Side-chain substitutions in a minibinder against an Atopobium nuclease-domain protein

A phenylalanine projects from one helix of the target, in a neighbourhood of leucines, serines and charged side chains. The target is a Phage-Barnase-EndoU-ColicinE5/D-RelE like nuclease 3 domain-containing protein from Atopobium, and the binder is a helical miniprotein of 84 residues. All structures and binding outcomes described here are computed, and none has been measured.

Target sequence: MSYSIDASGYLDLSKCYKGLGCDLFLASSLSKEFYFSELQNLIAWDGTHIINLQYESTWWHLVSRHEMGREKMNPLTHLDLERVKRLPLLKQVLLGNVAADVYKQTNKKGKIDVVQLVIDPKNENYLVLLGLVGNEYIIRSAYPSDSNYVNKVKKRSVFTSKIRP

Starting binder: QLEEFLRREGFSREERVLIRLLYRLYGDARLAARAVRRMSIEFIVAYLYEMIRNDPELREYYNSMSEEDKRIFRELRREYLRRQ

Predicted structure:
Amino acid sequence: MSYSIDASGYLDLSKCYKGLGCDLFLASSLSKEFYFSELQNLIAWDGTHIINLQYESTWWHLVSRHEMGREKMNPLTHLDLERVKRLPLLKQVLLGNVAADVYKQTNKKGKIDVVQLVIDPKNENYLVLLGLVGNEYIIRSAYPSDSNYVNKVKKRSVFTSKIRP
Amino acid sequence: QLEEFLRREGFSREERVLIRLLYRLYGDARLAARAVRRMSIEFIVAYLYEMIRNDPELREYYNSMSEEDKRIFRELRREYLRRQ
């Protein structure tokens, strides 16, 4: 099954719906195909290389809910469709093709994280978290977020720049 | 036919059992084959185990499979799901 992009710029999951529910196995398969076809060898908006994109574990981490810190590849218990459908948006945000505010923050281990924040009043806000490792990025997570969480991130982070595509 | 497709494409005995089960669910041999090539065996086995438990039509099909094919799936289940 080939992936396609819908009118909103999301991964088209319509072929995964049979009756009232989404087939999480098919959604996982489509997301993996998109990820390994489109989210490889990216240079970020600021010219920085992203170095962990080739790993299957990175794909799974990006599309799943890790509330208990478990890394089981089981779509019936862990797949997050809101993250899956936004994989094309993630690509565009990383490349700098989407307007975003950029912040820096220090995590609990004293390492620098970079946050790209997309404010979209017509859709949910979108947050991309990168770890700075030397002069390179690793992608940590990407997910939609509400105004309360966005405000929390802003309070603990330092604004550094604005991306204008 | 599915069996000619499976022989032509060079799938292992284990992969063929998984493709037969996926084919029963989706009616599409190329879709089932692509899934087996792209998804980990653990992923597919976990999914099919749940679907056999929750989908009466797939369960009936599974129960009608040869004893060899059922044994292969049980061995895959033990190998990949036992750590659960």

Each design is built on, and compared with, the current lead, meaning the best binder so far. Substitutions always refer to the binder. The starting sequence, which has no reliably modelled position on the target, is the first lead.

1. With Y47F in place, predicted binding falls. The substitution removes the hydroxyl from an aromatic ring in the binder's fourth helix. Neither version docks convincingly, so there are no contacts to explain the difference, and the starting sequence remains the lead.

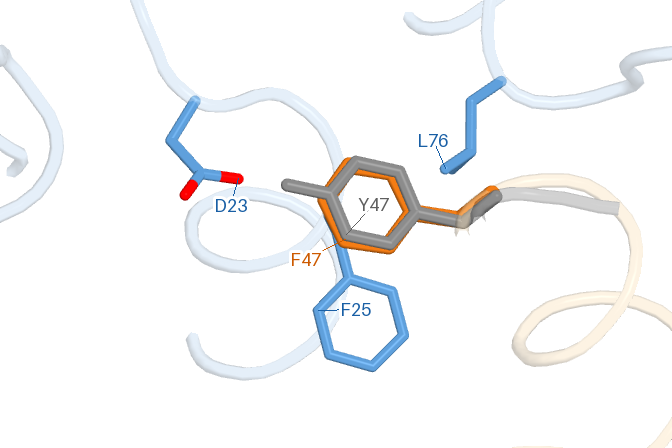
Y47F near target Asp23, Phe25 and Leu76, with the old side chain in gray, the new one in orange and target residues in blue. Dashes in these pictures mark polar contacts in a single prediction; the text follows the consensus of the predictions, so the two can differ.

2. For A35I + R38I, the predicted binding outlook is strongly positive. A defined complex appears, with both new residues of the third helix at the interface. Ile35 rests against target Phe25, while Ile38 lies along target Lys32 and Glu33 and makes a backbone hydrogen bond to Lys32. Isoleucine offers more nonpolar surface than alanine, and losing the arginine may relieve repulsion from Lys32, but the two effects cannot be separated. This design becomes the current lead.

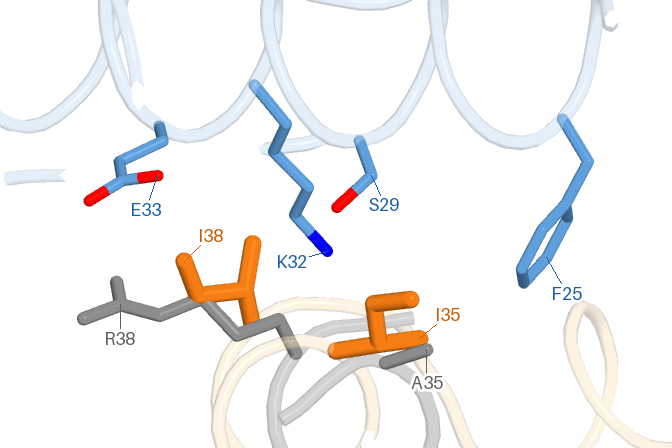
A35I + R38I beside target Phe25, Ser29, Lys32 and Glu33.

3. The binder with Y47E is expected to bind far less avidly than the current lead. Tyr47 lies against target Phe25 and Leu76 in the lead, whereas the glutamate variant has no dependable placement. A charged carboxylate is probably a poor replacement for a ring on this hydrophobic surface. Tyr47 is kept.

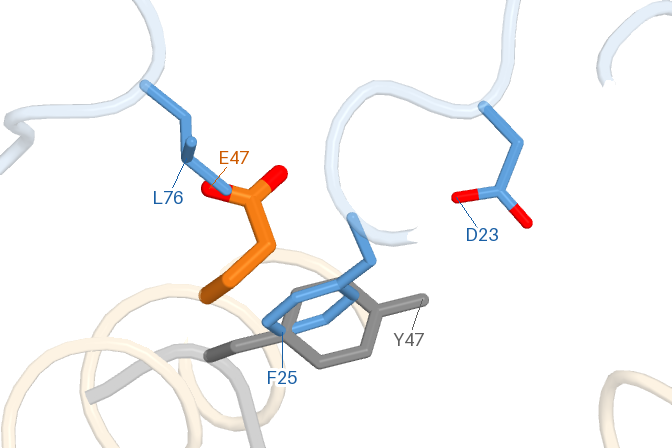
Y47E with target Asp23, Phe25 and Leu76.

4. With I38P in place, modelled binding weakens. The binder adopts a different pose, in which Pro38 meets target Val133 and the contacts with Lys32 and Glu33, including the backbone hydrogen bond, are gone. Proline restricts the main chain and has no amide hydrogen, so it may distort this end of the third helix. The lead retains Ile38.

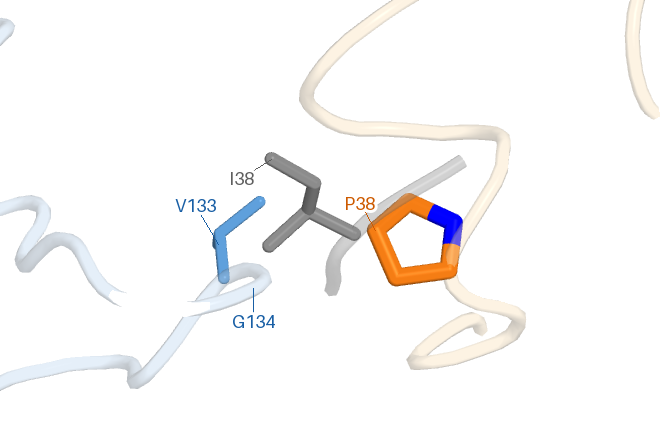
I38P near target Val133 and Gly134, with the old binder superimposed on the new pose.

5. The computed outlook for I44F is strongly negative. Ile44, in the fourth helix, sits against target Phe25, and with phenylalanine here the complex is no longer well defined. Since both side chains are hydrophobic, shape is the likelier problem: a broad, rigid ring may not fit where isoleucine does. The substitution is dropped.

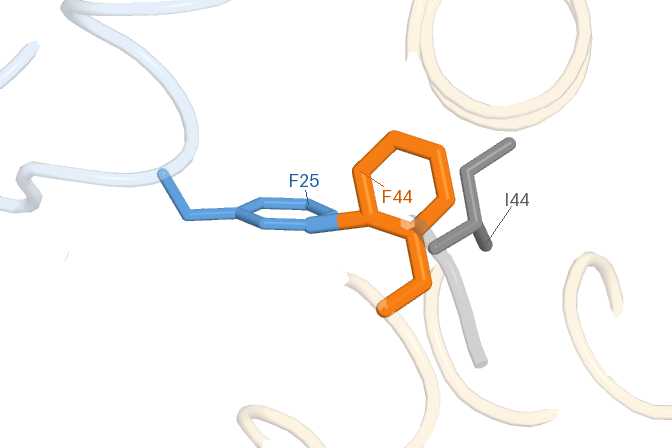
I44F next to target Phe25.

6. The binder with I38E + S40R should, by prediction, bind much less avidly than the current lead. Ile38 normally lies across target Lys32 and Glu33, and Ser40, in the following loop, only grazes Lys32 and Glu56. Although each new charge could find an opposite charge there, each also has a like-charged neighbour, and no credible pose results. Either substitution could be responsible, and neither is kept.

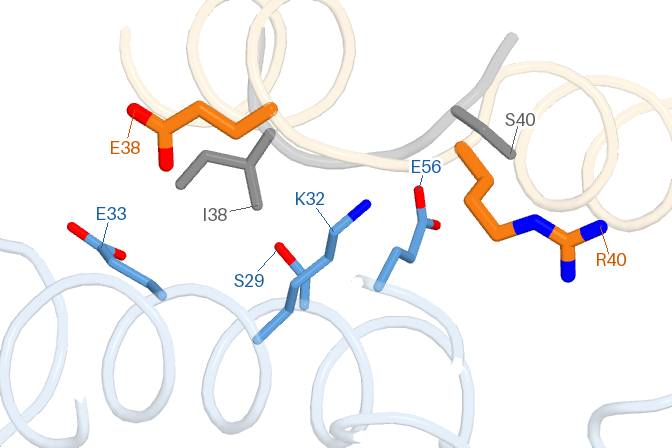
I38E + S40R near target Ser29, Lys32, Glu33 and Glu56, with the variant overlaid on the earlier design's pose.

7. With M39Q in place, predicted binding rises. Met39, in the loop between the third and fourth helices, spreads over target Phe25, Ser28, Ser29, Lys32 and Trp59. Gln39 touches less of the target, but it sits against Ser29 and hydrogen-bonds to both Ser28 and Ser29. An amide can donate and accept hydrogen bonds, and it appears to suit these serines better than a nonpolar side chain does. The design takes over as the current lead.

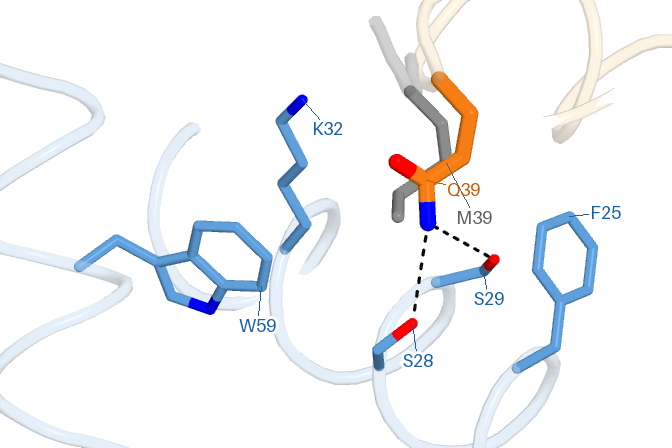
M39Q among target Phe25, Ser28, Ser29, Lys32 and Trp59.

8. For Y26Q + R34K, the modelled outlook is sharply negative. In the lead, Tyr26 of the second helix hydrogen-bonds to target Asp23 and lies against both Asp23 and Leu26, while Arg34 of the third helix forms a salt bridge with target Glu33. Glutamine lacks the ring, and lysine keeps the charge but has a shorter reach. The variant cannot be placed with confidence, though the share due to each substitution is unknown. The lead is unchanged.

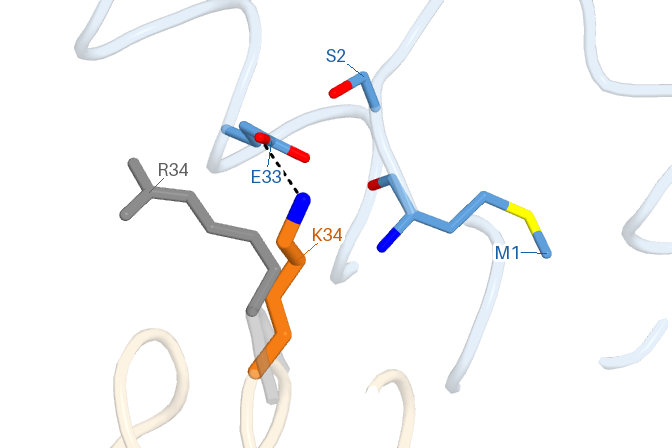
R34K with target Met1, Ser2 and Glu33.

9. The binder with Y26H is predicted to bind far less avidly than the current lead. This single substitution is enough to abolish a reliable pose. Histidine is aromatic and can hydrogen-bond, but it is shorter and more polar than tyrosine, and may be unable to reach target Asp23 while also covering target Leu26. Tyr26 stays.

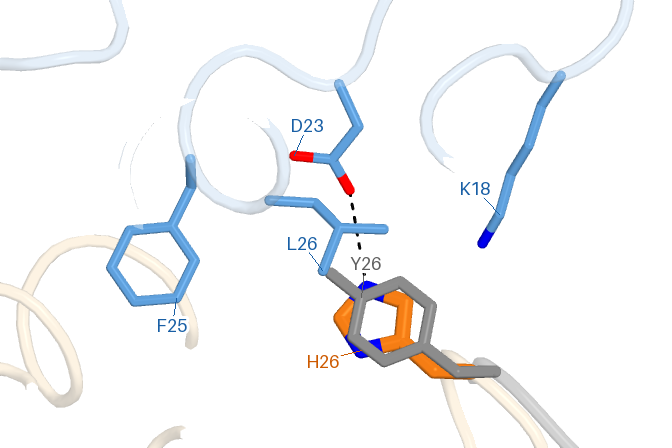
Y26H near target Lys18, Asp23, Phe25 and Leu26.

10. With L22R + L31F + I38L in place, computed binding falls steeply. In the lead, Leu22 brushes target Phe25, Leu31 contacts target Leu26, and Ile38 lies against Glu33 with its backbone bonded to Lys32. The variant, which does not dock convincingly, puts a charge at the edge of the hydrophobic patch, enlarges one side chain and alters the branching of another. Any of these could disturb the fit, and all are discarded.

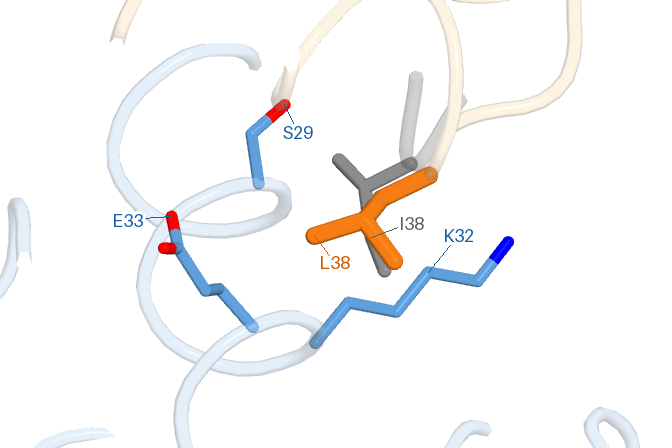
I38L beside target Ser29, Lys32 and Glu33.

11. The predicted outlook for L22V + Q39T is strongly negative. Leu22 has only marginal contact with target Phe25, whereas Gln39 hydrogen-bonds to target Ser28 and Ser29. Threonine is polar but may be too short to reach those serines, which would account for the absence of a settled pose. Valine could also loosen the packing of the second helix. Neither is carried forward.

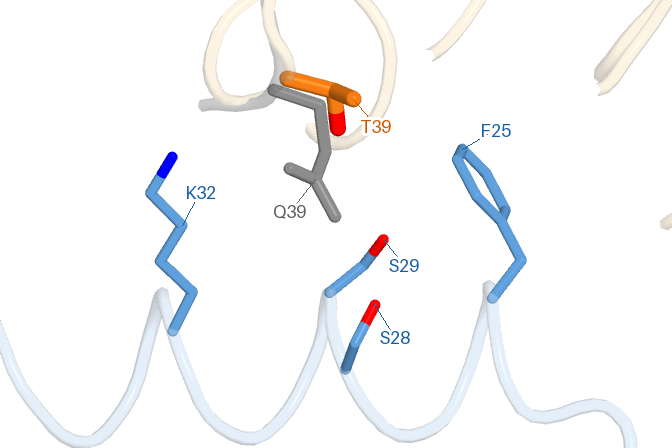
Q39T near target Phe25, Ser28, Ser29 and Lys32, with the variant overlaid on the earlier design's pose.

12. The binder with Y26E + L31Y is expected to bind much less avidly than the current lead, and its placement becomes uncertain. Both original residues contact target Leu26, and Tyr26 also hydrogen-bonds to Asp23. Glutamate would bring a negative charge toward that aspartate, while tyrosine at position 31 may crowd the leucine. The result fits a need for tyrosine at position 26, without isolating it. The lead stands.

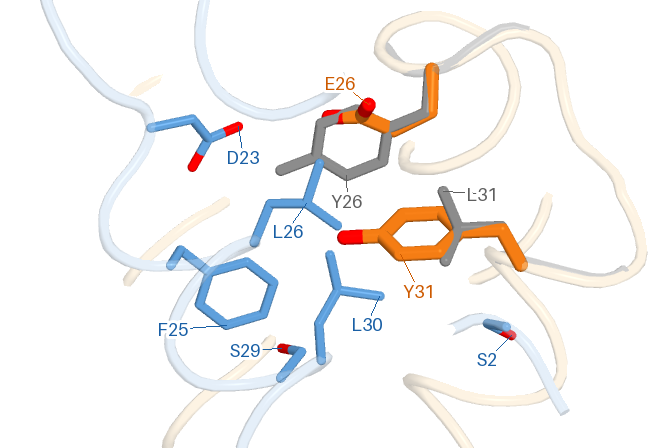
Y26E + L31Y near target Asp23, Phe25, Leu26 and Ser29, with the variant overlaid on the earlier design's pose.

13. With R37K + L58F in place, predicted binding rises. Neither position, in the third and fifth helices respectively, touches the target consistently before or after. Elsewhere, Gln39 exchanges its packing against target Ser29 for packing against Phe25. An indirect effect through the binder's fold is possible, but the contacts do not explain the gain. Both substitutions pass into the new lead.

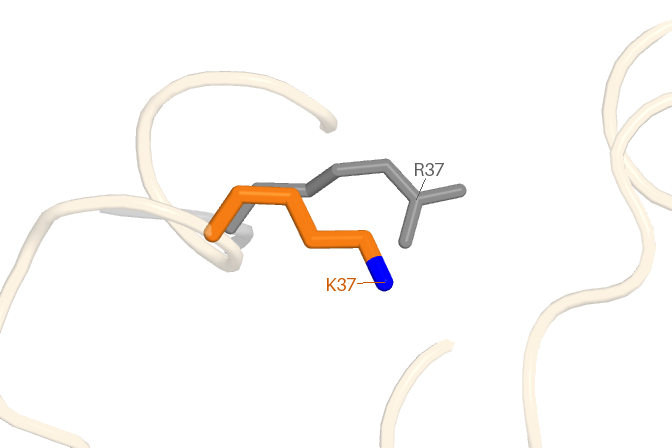
R37K, with no target residue close enough to be drawn.

14. For L22I + L25V + Y47W, the computed outlook is negative. Ile22 loses the faint contact that Leu22 has with target Phe25, and Val25, like the leucine it replaces, just reaches target Lys18. Trp47 still rests on Phe25, and binder Leu31, Arg34 and Ile38 gain contact with target Met1. These extra contacts bring no net benefit, and the decline cannot be traced to one substitution. The current lead is retained.

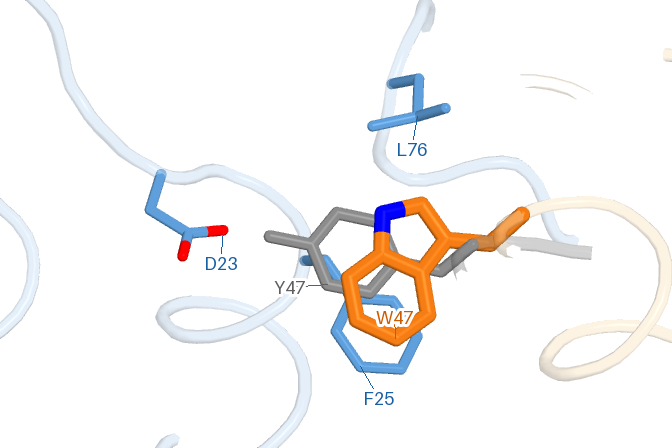
Y47W with target Asp23, Phe25 and Leu76.

15. The binder with L25K + A46M + Y47F is predicted to bind more avidly than the current lead. Met46 reaches target Leu76, where alanine makes no lasting contact, and Phe47 lies against both Phe25 and Leu76, where the lead's tyrosine meets only Phe25. Binder residue 25 shifts its light contact from target Lys18 to Asp23, whose charge complements the new lysine. Fuller coverage of Leu76 is a plausible cause, although no substitution is isolated. Y47F, unfavorable alone in the starting sequence, thus enters the new lead along with the other two.

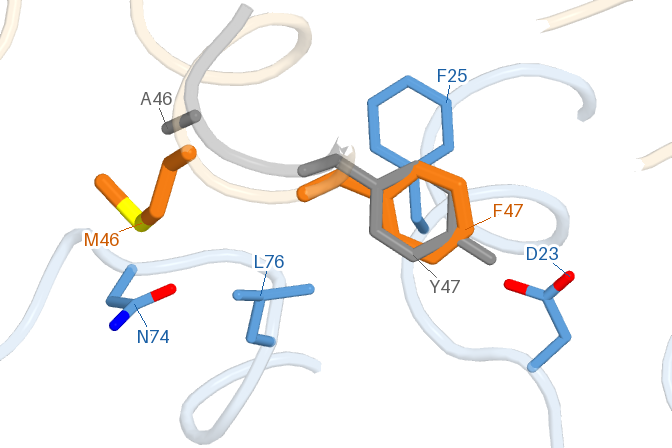
A46M + Y47F near target Asp23, Phe25, Asn74 and Leu76.

16. With L31M + F47Y in place, modelled binding stays about level. Tyr47 keeps the contact with target Phe25 but gives up Leu76. Met31 contacts target Met1 in place of Leu26, binder Arg34 and Ile35 also meet Met1, and Arg34 no longer packs against Glu33. Gains and losses may cancel, so this is no clear evidence for phenylalanine over tyrosine at position 47. The lead is unchanged.

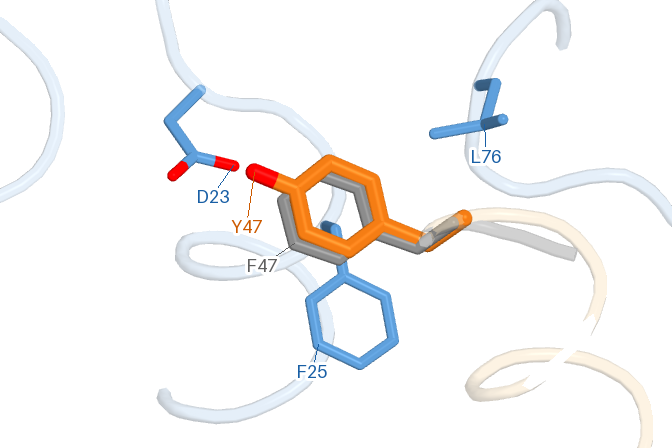
F47Y with target Asp23, Phe25 and Leu76.

17. The predicted outlook for Q1S is essentially neutral. Neither glutamine nor serine at the binder's amino terminus makes sustained contact with the target, so little effect would be expected. Gln1 is kept.

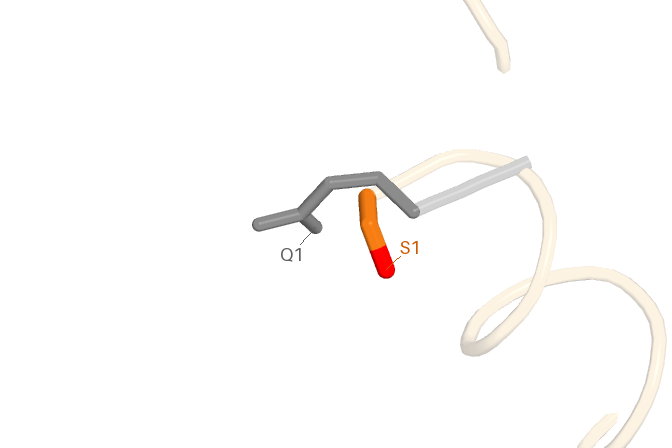
Q1S, with no target residue within drawing range.

The best binder overall is design 15, which carries L25K + A35I + R37K + R38I + M39Q + A46M + Y47F + L58F. Its interface is modelled with confidence, and its predicted binding is far better than that of the starting sequence.

Final binder: QLEEFLRREGFSREERVLIRLLYRKYGDARLAARIVKIQSIEFIVMFLYEMIRNDPEFREYYNSMSEEDKRIFRELRREYLRRQ

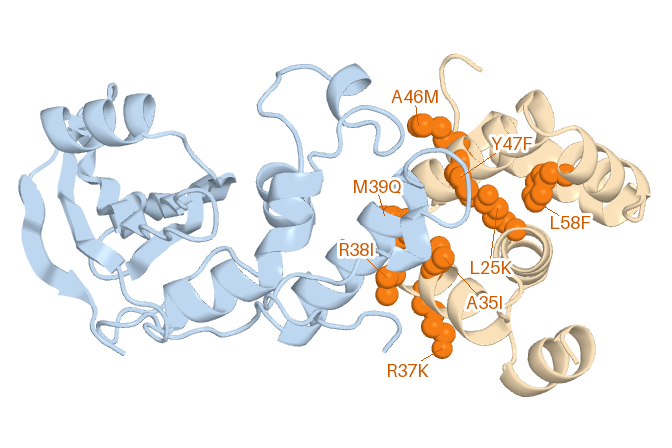
The final complex, with the target in pale blue, the binder in pale orange and side chains that differ from the start as orange spheres.

The predictions favor a binder that surrounds target Phe25 with closely fitting hydrophobic side chains: isoleucine at positions 35 and 44, and phenylalanine or tyrosine at 47. This surface continues through Met46 and Phe47 onto target Leu76, through Phe43 onto target Met73 and Pro75, and through Leu31 onto target Leu26. Around it, the models favor specific polar partners. Tyr26 hydrogen-bonds to target Asp23, Gln39 to target Ser28 and Ser29, and the backbone of Ile38 to target Lys32, while Arg34 forms a salt bridge with target Glu33.

The clearest substitutions to avoid, each predicted to weaken binding on its own, are glutamate at 47, phenylalanine at 44, histidine at 26 and proline at 38. Charged residues at 38 and 40, threonine at 39, lysine at 34 and aromatic rings at 31 are also suspect, but appear only in combinations. Overall, the predictions favor a snug nonpolar centre on Phe25, bordered by side chains with the reach and chemistry to pair with the target's polar rim.